The target is the transferrin-binding protein B C-lobe/N-lobe beta barrel domain-containing protein from Yoonia sediminilitoris.

Target sequence: MVVPTMRKTQFHMTDILPATLLCLSLLSLSGCGSGGSDEQLTVGNITDQYLSLAEKIDSSALAPASDIPTTGSANYSGYVNTFVDTQSFGDGLIVGDLSLRIGFSGDGEVEGKVDDFVFIDLQDNSNNLPPRSDPVLSLDGRLNISGGSITRATRTNPTQFQANLAGGITLPPSISGADSDATAQVAGKMNGDFVEGGVRGSIVATSAVPGLPGVPLDGSFGAERD

Starting minibinder sequence: MEDLDFDISGFTEEEKEVLKEIFEKSKDKIIKLKELFEEGSSESSFEFVKLINEIADEMFKDQPNLSSKEYSKKYSDVIKVLMKLFK

Predicted structure:
Amino acid sequence: MVVPTMRKTQFHMTDILPATLLCLSLLSLSGCGSGGSDEQLTVGNITDQYLSLAEKIDSSALAPASDIPTTGSANYSGYVNTFVDTQSFGDGLIVGDLSLRIGFSGDGEVEGKVDDFVFIDLQDNSNNLPPRSDPVLSLDGRLNISGGSITRATRTNPTQFQANLAGGITLPPSISGADSDATAQVAGKMNGDFVEGGVRGSIVATSAVPGLPGVPLDGSFGAERD
Amino acid sequence: MEDLDFDISGFTEEEKEVLKEIFEKSKDKIIKLKELFEEGSSESSFEFVKLINEIADEMFKDQPNLSSKEYSKKYSDVIKVLMKLFK
Repeated sequence: MVVPTMRKTQFHMTDILPATLLCLSLLSLSGCGSGGSDEQLTVGNITDQYLSLAEKIDSSALAPASDIPTTGSANYSGYVNTFVDTQSFGDGLIVGDLSLRIGFSGDGEVEGKVDDFVFIDLQDNSNNLPPRSDPVLSLDGRLNISGGSITRATRTNPTQFQANLAGGITLPPSISGADSDATAQVAGKMNGDFVEGGVRGSIVATSAVPGLPGVPLDGSFGAERD
Repeated sequence: MEDLDFDISGFTEEEKEVLKEIFEKSKDKIIKLKELFEEGSSESSFEFVKLINEIADEMFKDQPNLSSKEYSKKYSDVIKVLMKLFK
């Protein structure tokens, strides 16, 4: 009966079993920016870029409270992976490059950005990524991470952090259903845990293209300490 | 809720309980959400998504002991109920 909600399967980057490929598949991350060249990015390029990091972060133990600084700051680099469950977008993933700075003094600070977005079309097959050779669509946009804080461990909870996300992702008509390129306004929350060598957690957000209904964005992130 | 002319016949009982609490805590913000939704401009869309977050924050400001996973789940539930309300 109700079918439009079949996108309930959460995608974790670790649900894919590709081996890390050779260095050329990673050019999109380098300062050389092969992502700015004529070469078309594929699903395989994106998974090779982030999957090893995702597996490392997902398997890492929570950091004990004594390992989490109370002064100074640290930078983290990684990914955001969100599932798009909307008639307007089709079924897809929006994957972005995550940069975080966490300041540890007092109640803490969490700031950063997500950019270099790609869209991976899942069509009607939300349980599986498309073939590695399939192209992905680069999207313009930036989300800013700000207003965050650290909640130190209690008897019942580990040390955690949270932050706000806000910004825009520009979508072509083929994704949004709008008449022309349109910026989806995005706002939401990042909630994270500290793990050995990095951070991980969830993204929960709302997006809206002007004149169209809003769409939830749910996902995850992972990042390793620089 | 009845004063704002929303059709909630498609909501589950759990969703109705979430919505009731939202209206108790954030009625003025729900009125504003409706205005922003009806305007439909780029600027109003940004304010709409921002206000959704503010409503969700109000729902959980007095619950400091939630784990990150519990908080994310509850936050997502509020967002989904609000999106369902404005379709």

The structures and binding effects described here all come from computational prediction, not from experiment.

The first candidate carries Phe23→Lys, in helix 1 of the binder, and the calculation rates it about level with the starting design. Neither the aromatic ring nor the lysine keeps a stable contact with the target, which probably explains why so great a change in chemistry matters so little. Binder Ile52 picks up a contact with target Thr206, without evident benefit. The starting design remains the parent sequence, the best design so far and the one on which the next candidate is built.

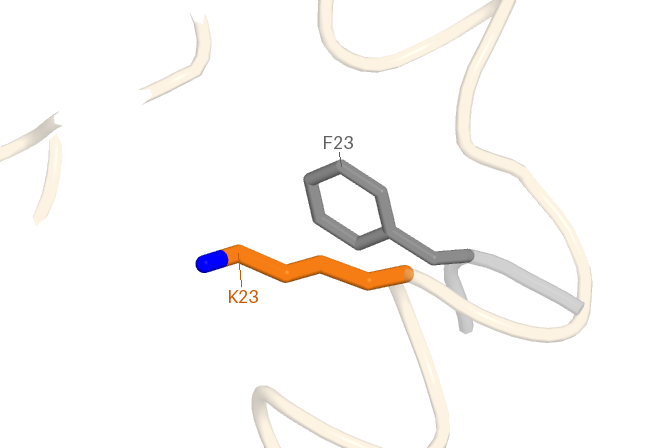
Phe23→Lys is shown with the old side chain in gray and the new one in orange; target residues, blue in the close-ups, are here too distant to be drawn. These views use one predicted model apiece and draw its polar contacts as dashes; the text follows the consensus of the predictions, so the two can differ.

Ser42→Ile, in helix 2, is neither favored nor disfavored. The serine only grazes target Gln185 and Pro210, whereas the isoleucine rests against the Pro210 ring. A branched hydrocarbon is a reasonable partner for proline, but this contact with a target loop brings no predicted advantage, and Ser42 stays.

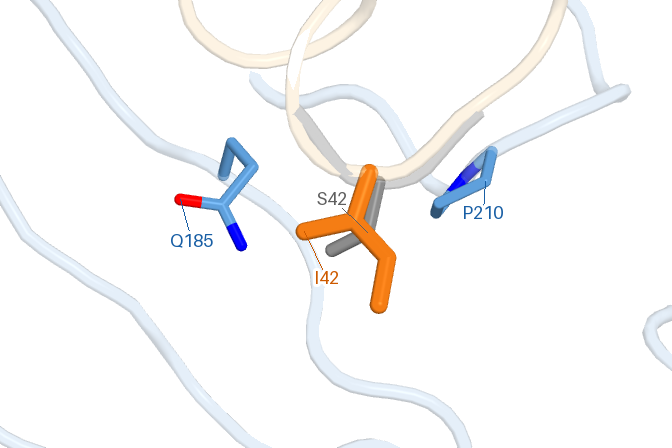
Ser42→Ile is shown beside target Gln185 and Pro210.

Phe37→His/Asp57→Met alters helices 1 and 2 together and is strongly disfavored by the calculation. In the parent sequence, Phe37 lies at the fringe of target Pro213, and Asp57 forms a salt bridge with target Lys189. The mutations make the first side chain more polar and remove the charge of the second. The candidate cannot be placed reliably on the target, so its contacts are unknown, and the loss cannot be assigned to either mutation. Both are dropped.

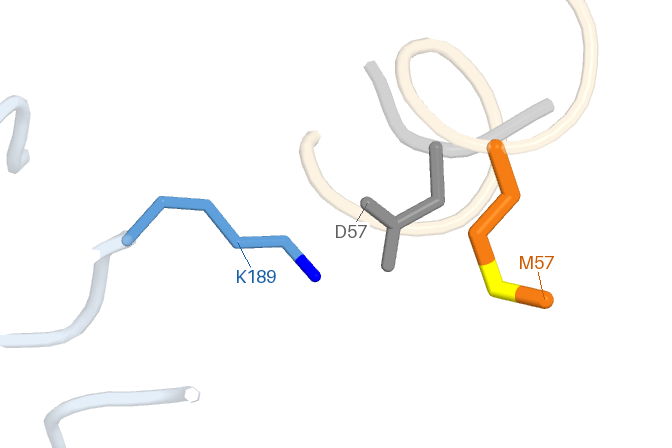
Asp57→Met is shown with target Lys189, the candidate overlaid on the pose of the parent sequence.

At the same positions, Phe37→Tyr/Asp57→Leu is also disfavored by a wide margin and is discarded. Tyrosine keeps the six-membered ring but adds a hydroxyl, while leucine resembles aspartate in shape but cannot pair with the charge on target Lys189. Again no dependable model of the complex emerges. A more polar residue at binder position 37, an aliphatic one at position 57, or the combination could be responsible.

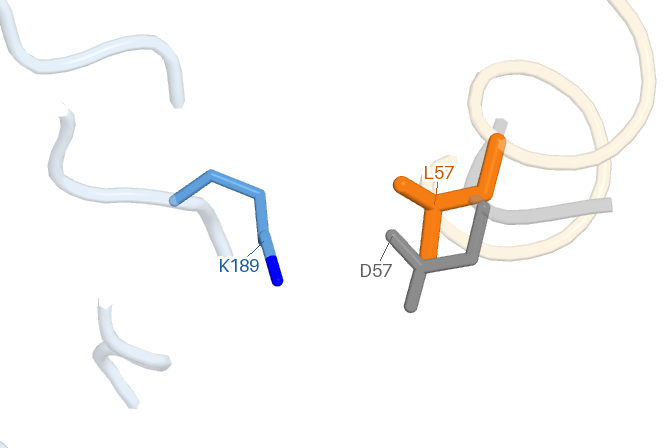
Asp57→Leu is shown next to target Lys189.

The next candidate, Asp57→Glu/Leu66→Ile, is disfavored, though less severely. Glutamate preserves the charge that pairs with target Lys189 but carries it one methylene farther out. Binder Leu66, in the loop between helices 2 and 3, makes only glancing contact with target Asn157 and Gln160, and isoleucine moves its branch point closer to the backbone. Although both mutations are conservative, the binding mode becomes uncertain, and the contacts offer no explanation. The parent sequence is unchanged.

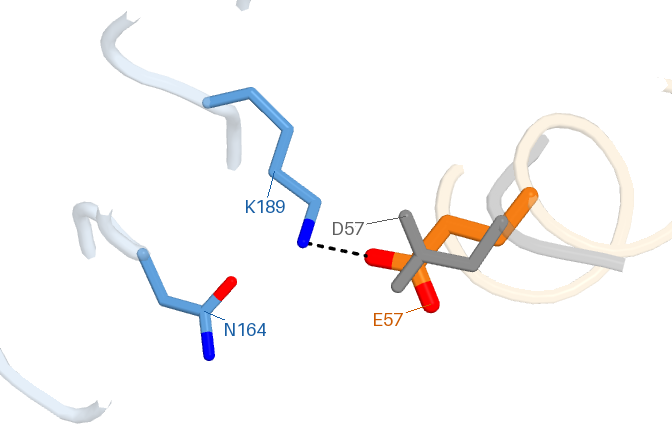
Asp57→Glu is shown with target Asn164 and Lys189.

With Ser42→Thr/Ile79→Lys, the calculation again disfavors the candidate, and neither mutation is kept. Binder Ile79, in helix 3, lightly brushes target Val204, Ala205 and Thr206, and a charged lysine may be a poor neighbor for this uncharged stretch of strand. The earlier tolerance of isoleucine at binder position 42 makes the threonine a less likely cause. This remains an inference, since the mutations come together and the candidate has no trustworthy pose.

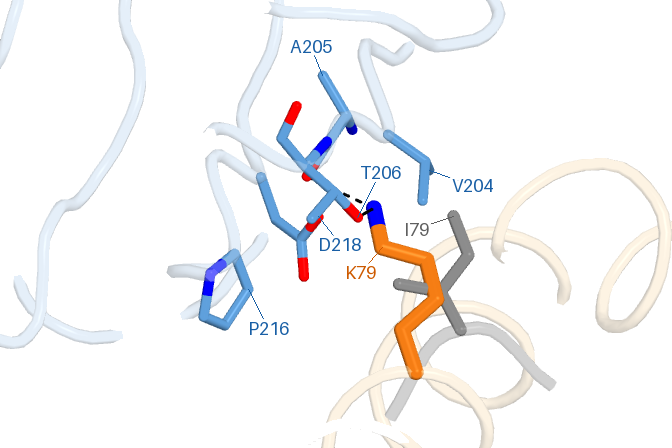
Ile79→Lys is shown among target Val204, Ala205, Thr206, Pro216 and Asp218.

The single mutation Val49→Gln, in helix 2, is heavily disfavored. The valine nestles across neighboring target strands, touching Gln185, Val186 and Ala187 on one and Thr206, Ser207 and Ala208 on the other. With glutamine, the model finds no convincing placement for the binder. The likely reason is that a compact, nonpolar side chain suits this close-fitting site, whereas glutamine needs more room and hydrogen-bond partners for its amide. Val49 is retained.

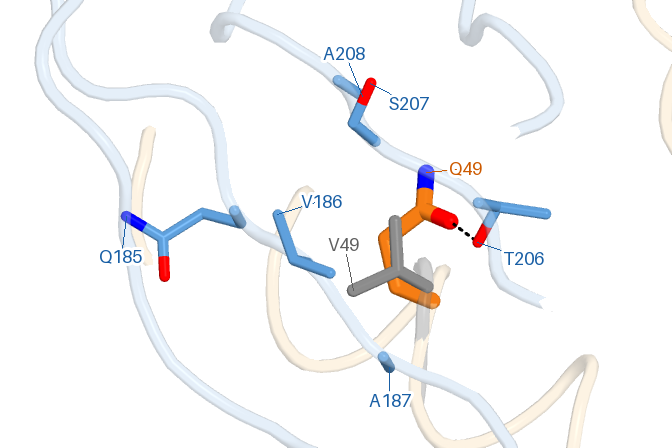
Val49→Gln is shown against target Gln185, Val186, Ala187, Thr206, Ser207 and Ala208.

One residue along, Lys50→Gln is favored by the calculation. The lysine only skims target Ala187, and the glutamine is similarly peripheral, just reaching target Ala166 and Ala187. Elsewhere, binder Ile79 gains a contact with target Pro216. Removing a positive charge near these alanines, and not far from target Lys189, may help the helix settle, although the local contacts change too little to establish a cause. This candidate becomes the parent sequence.

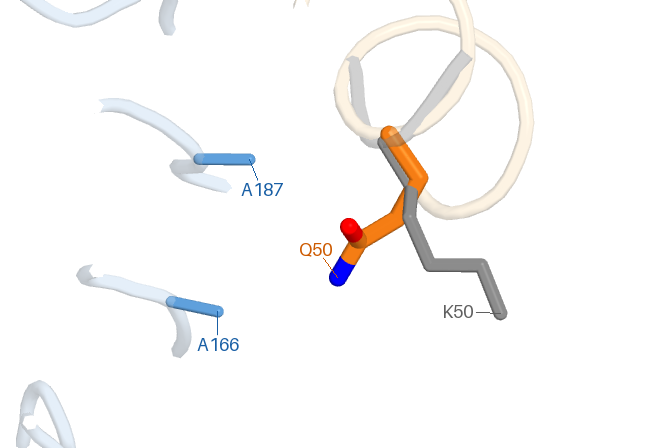
Lys50→Gln is shown near target Ala166 and Ala187.

Ser45→Ala/Tyr75→Gln, which changes helices 2 and 3, is strongly favored. Binder Ala45 lies against target Pro210 as the serine does, but it offers the ring a nonpolar methyl group and is generally a better helix former. At binder position 75, the tyrosine leans on target Lys189 and Val204; the slimmer glutamine keeps the Lys189 contact and hydrogen-bonds to target Asn191, an amide meeting an amide.

The surrounding interface also adjusts. Binder Gln50 closes onto target Ala187, binder Asn53 gains a hydrogen bond to the backbone of target Gly188, and binder Ser68 gains one to target Asp193, while binder Ser72 loses its bond to target Ser202. These changes suggest that both helices seat better on the sheet, but the share of each mutation is unknown. Both enter the parent sequence.

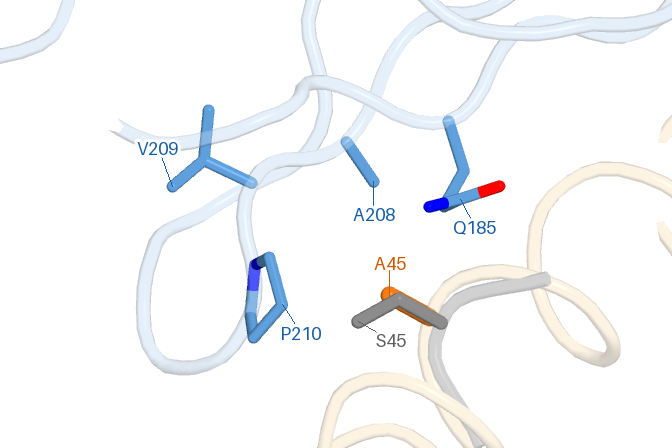
Ser45→Ala is shown with target Gln185, Ala208, Val209 and Pro210.

Val49→Pro/Asn53→Asp, both in helix 2, is sharply disfavored against this new parent sequence. Proline keeps part of the valine's footprint but no longer reaches target Val186 or Ser207. Aspartate exchanges the asparagine's hydrogen bond to the target Gly188 backbone for a salt bridge with target Lys189. Binder Gln75 loses its hold on target Lys189 and Asn191, and gains elsewhere, such as binder Phe37 meeting target Pro213, do not compensate. Proline lacks a backbone NH and may distort the helix, although the aspartate could also contribute. Neither mutation is carried forward.

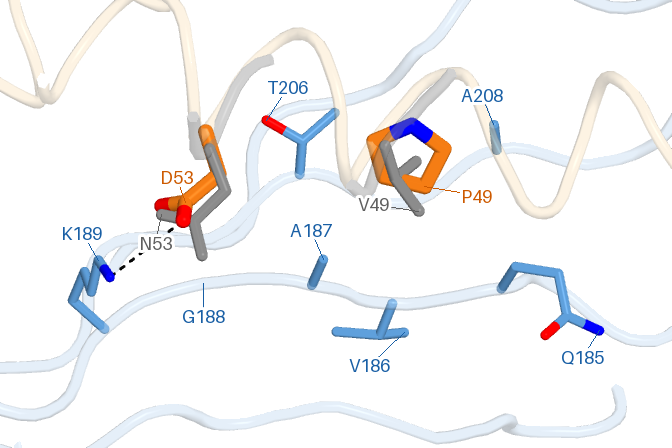
Val49→Pro/Asn53→Asp is shown with target Gln185 through Lys189, Thr206 and Ala208.

For Ser68→Pro, near the start of helix 3, the calculation is again strongly unfavorable. The serine hydrogen-bonds to target Gln160 through both its backbone and its side chain, and it also bonds to target Asp193 and the backbone of target Gly192. Proline has neither a hydroxyl nor a backbone NH, and it merely sits against target Gln160 and Asn191. Helix 2 is affected too: binder Gln50 loses its packing on target Ala187, and binder Asn53 shifts its hydrogen bond from target Gly188 to Ala187. Loss of the serine's polar network is the most plausible cause, and Ser68 stays.

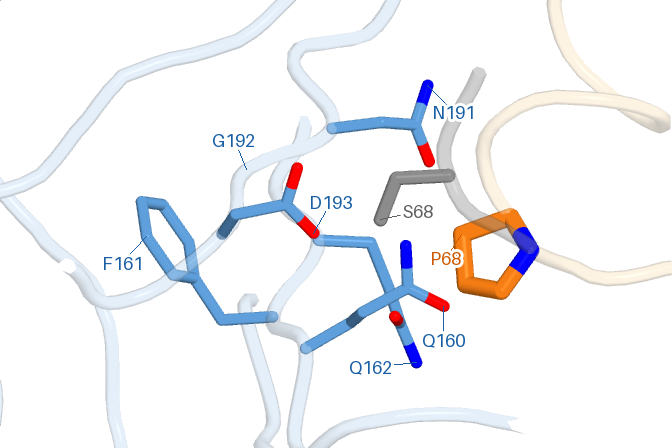
Ser68→Pro is shown with target Gln160, Phe161, Gln162, Asn191, Gly192 and Asp193.

Toward the other end of helix 3, Met83→Leu is favored. The methionine contacts target Thr206, Gly214 and Pro216, where a strand and a loop lie together. Leucine keeps these partners and adds target Val215, although binder Ile79 gives up contact with target Ala205 and Pro216. The branched, less flexible side chain probably fits this largely nonpolar patch more snugly. Leu83 joins the parent sequence.

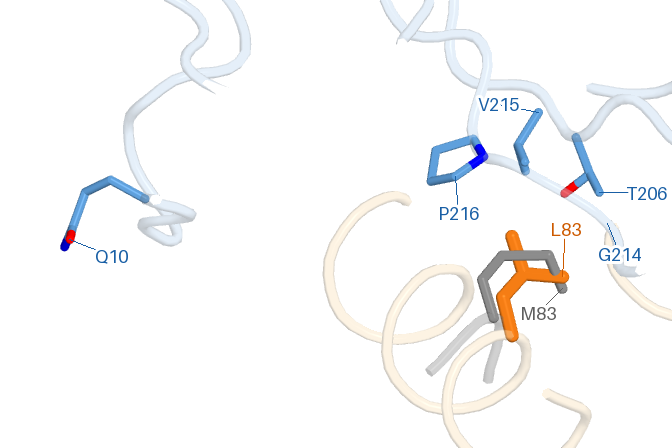
Met83→Leu is shown with target Gln10, Thr206, Gly214, Val215 and Pro216.

Ser41→Thr, in the loop before helix 2, makes essentially no difference to the calculation. Either residue has only marginal contact with target Pro210, so the added methyl group finds little to do. A backbone hydrogen bond between binder Gly40 and target Gly211 disappears at no apparent cost, suggesting that it contributes little. The mutation is not adopted.

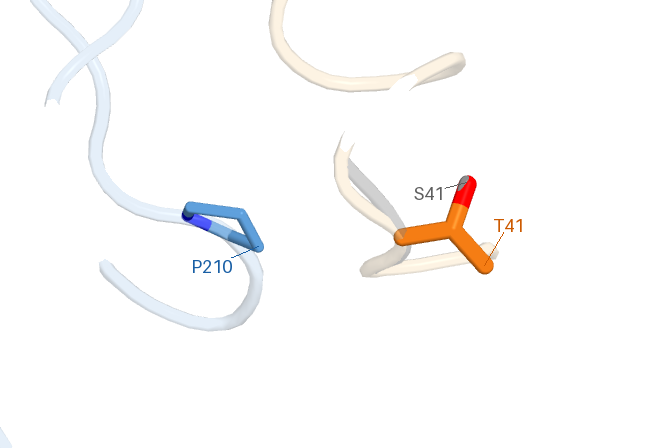
Ser41→Thr is shown beside target Pro210.

The Ser42→Glu candidate also comes out about even with the parent sequence, which is kept. The longer glutamate hydrogen-bonds to target Gln185 and lies along target Pro210, both of which the serine scarcely reaches. As with isoleucine here, added contact brings no predicted gain, perhaps because interactions at this edge of the interface do little more than replace those with water.

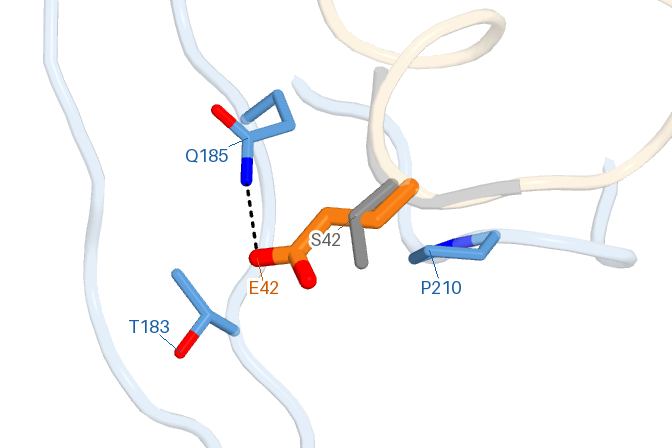
Ser42→Glu is shown with target Thr183, Gln185 and Pro210.

Asp57→Tyr is neither favored nor disfavored, and it is not carried forward. The tyrosine still lies against target Lys189 but forms no salt bridge, and binder Ser68 loses its side-chain hydrogen bonds to target Gln160 and the Gly192 backbone. The salt bridge therefore appears dispensable in this parent sequence, possibly because a ring against the lysine is an adequate substitute. The result cautions against blaming the earlier double mutations at binder positions 37 and 57 on lost charge alone.

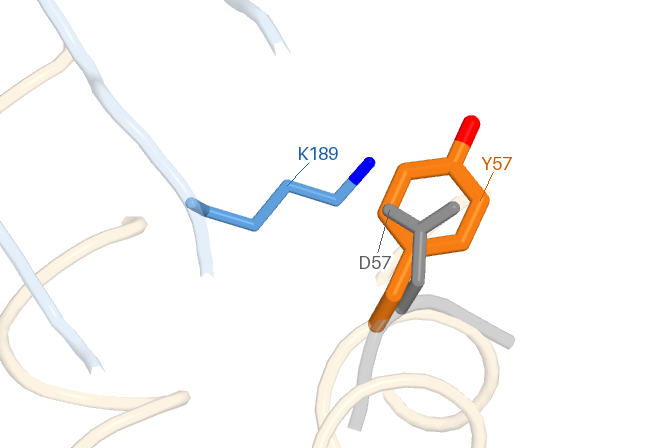
Asp57→Tyr is shown next to target Lys189.

The best design overall carries Ser45→Ala/Lys50→Gln/Tyr75→Gln/Met83→Leu. The calculation strongly favors it over the starting design and models its interface with confidence.

Final sequence: MEDLDFDISGFTEEEKEVLKEIFEKSKDKIIKLKELFEEGSSESAFEFVQLINEIADEMFKDQPNLSSKEYSKKQSDVIKVLLKLFK

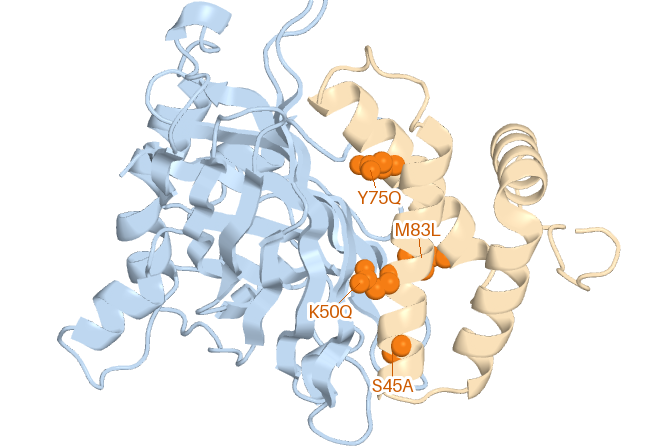
The whole final complex is shown with the target in pale blue, the binder in pale orange and the side chains that differ from the start as orange spheres.

For this target, the predictions favor a binder that lays helices 2 and 3 across the sheet, combining compact nonpolar side chains with neutral hydrogen-bonding ones. The nonpolar contacts center on a valine at binder position 49, between the target strands bearing Ala187 and Thr206, and a leucine at position 83, against target Gly214 through Pro216. Binder Ile79 adds contact with target Val204. The polar contacts center on a serine at binder position 68, bonded to target Gln160, Gly192 and Asp193, with binder Asn53 reaching the target backbone at Gly188. Binder Ala45 against target Pro210 and binder Gln75 against target Asn191 are favored as a pair, and glutamine is preferred to lysine at binder position 50. Binder Ser76 and Lys80 engage target Asp218 in the model, though no candidate tests them.

The predictions argue against glutamine at binder position 49 and proline at position 68. They also disfavor proline at 49 with aspartate at 53, lysine at 79 with threonine at 42, and the paired changes of position 57 with 37 or 66, although individual effects are unresolved in those cases. The single mutations tried at binder positions 23, 41, 42 and 57 are tolerated, but none improves predicted binding, even when it adds a contact.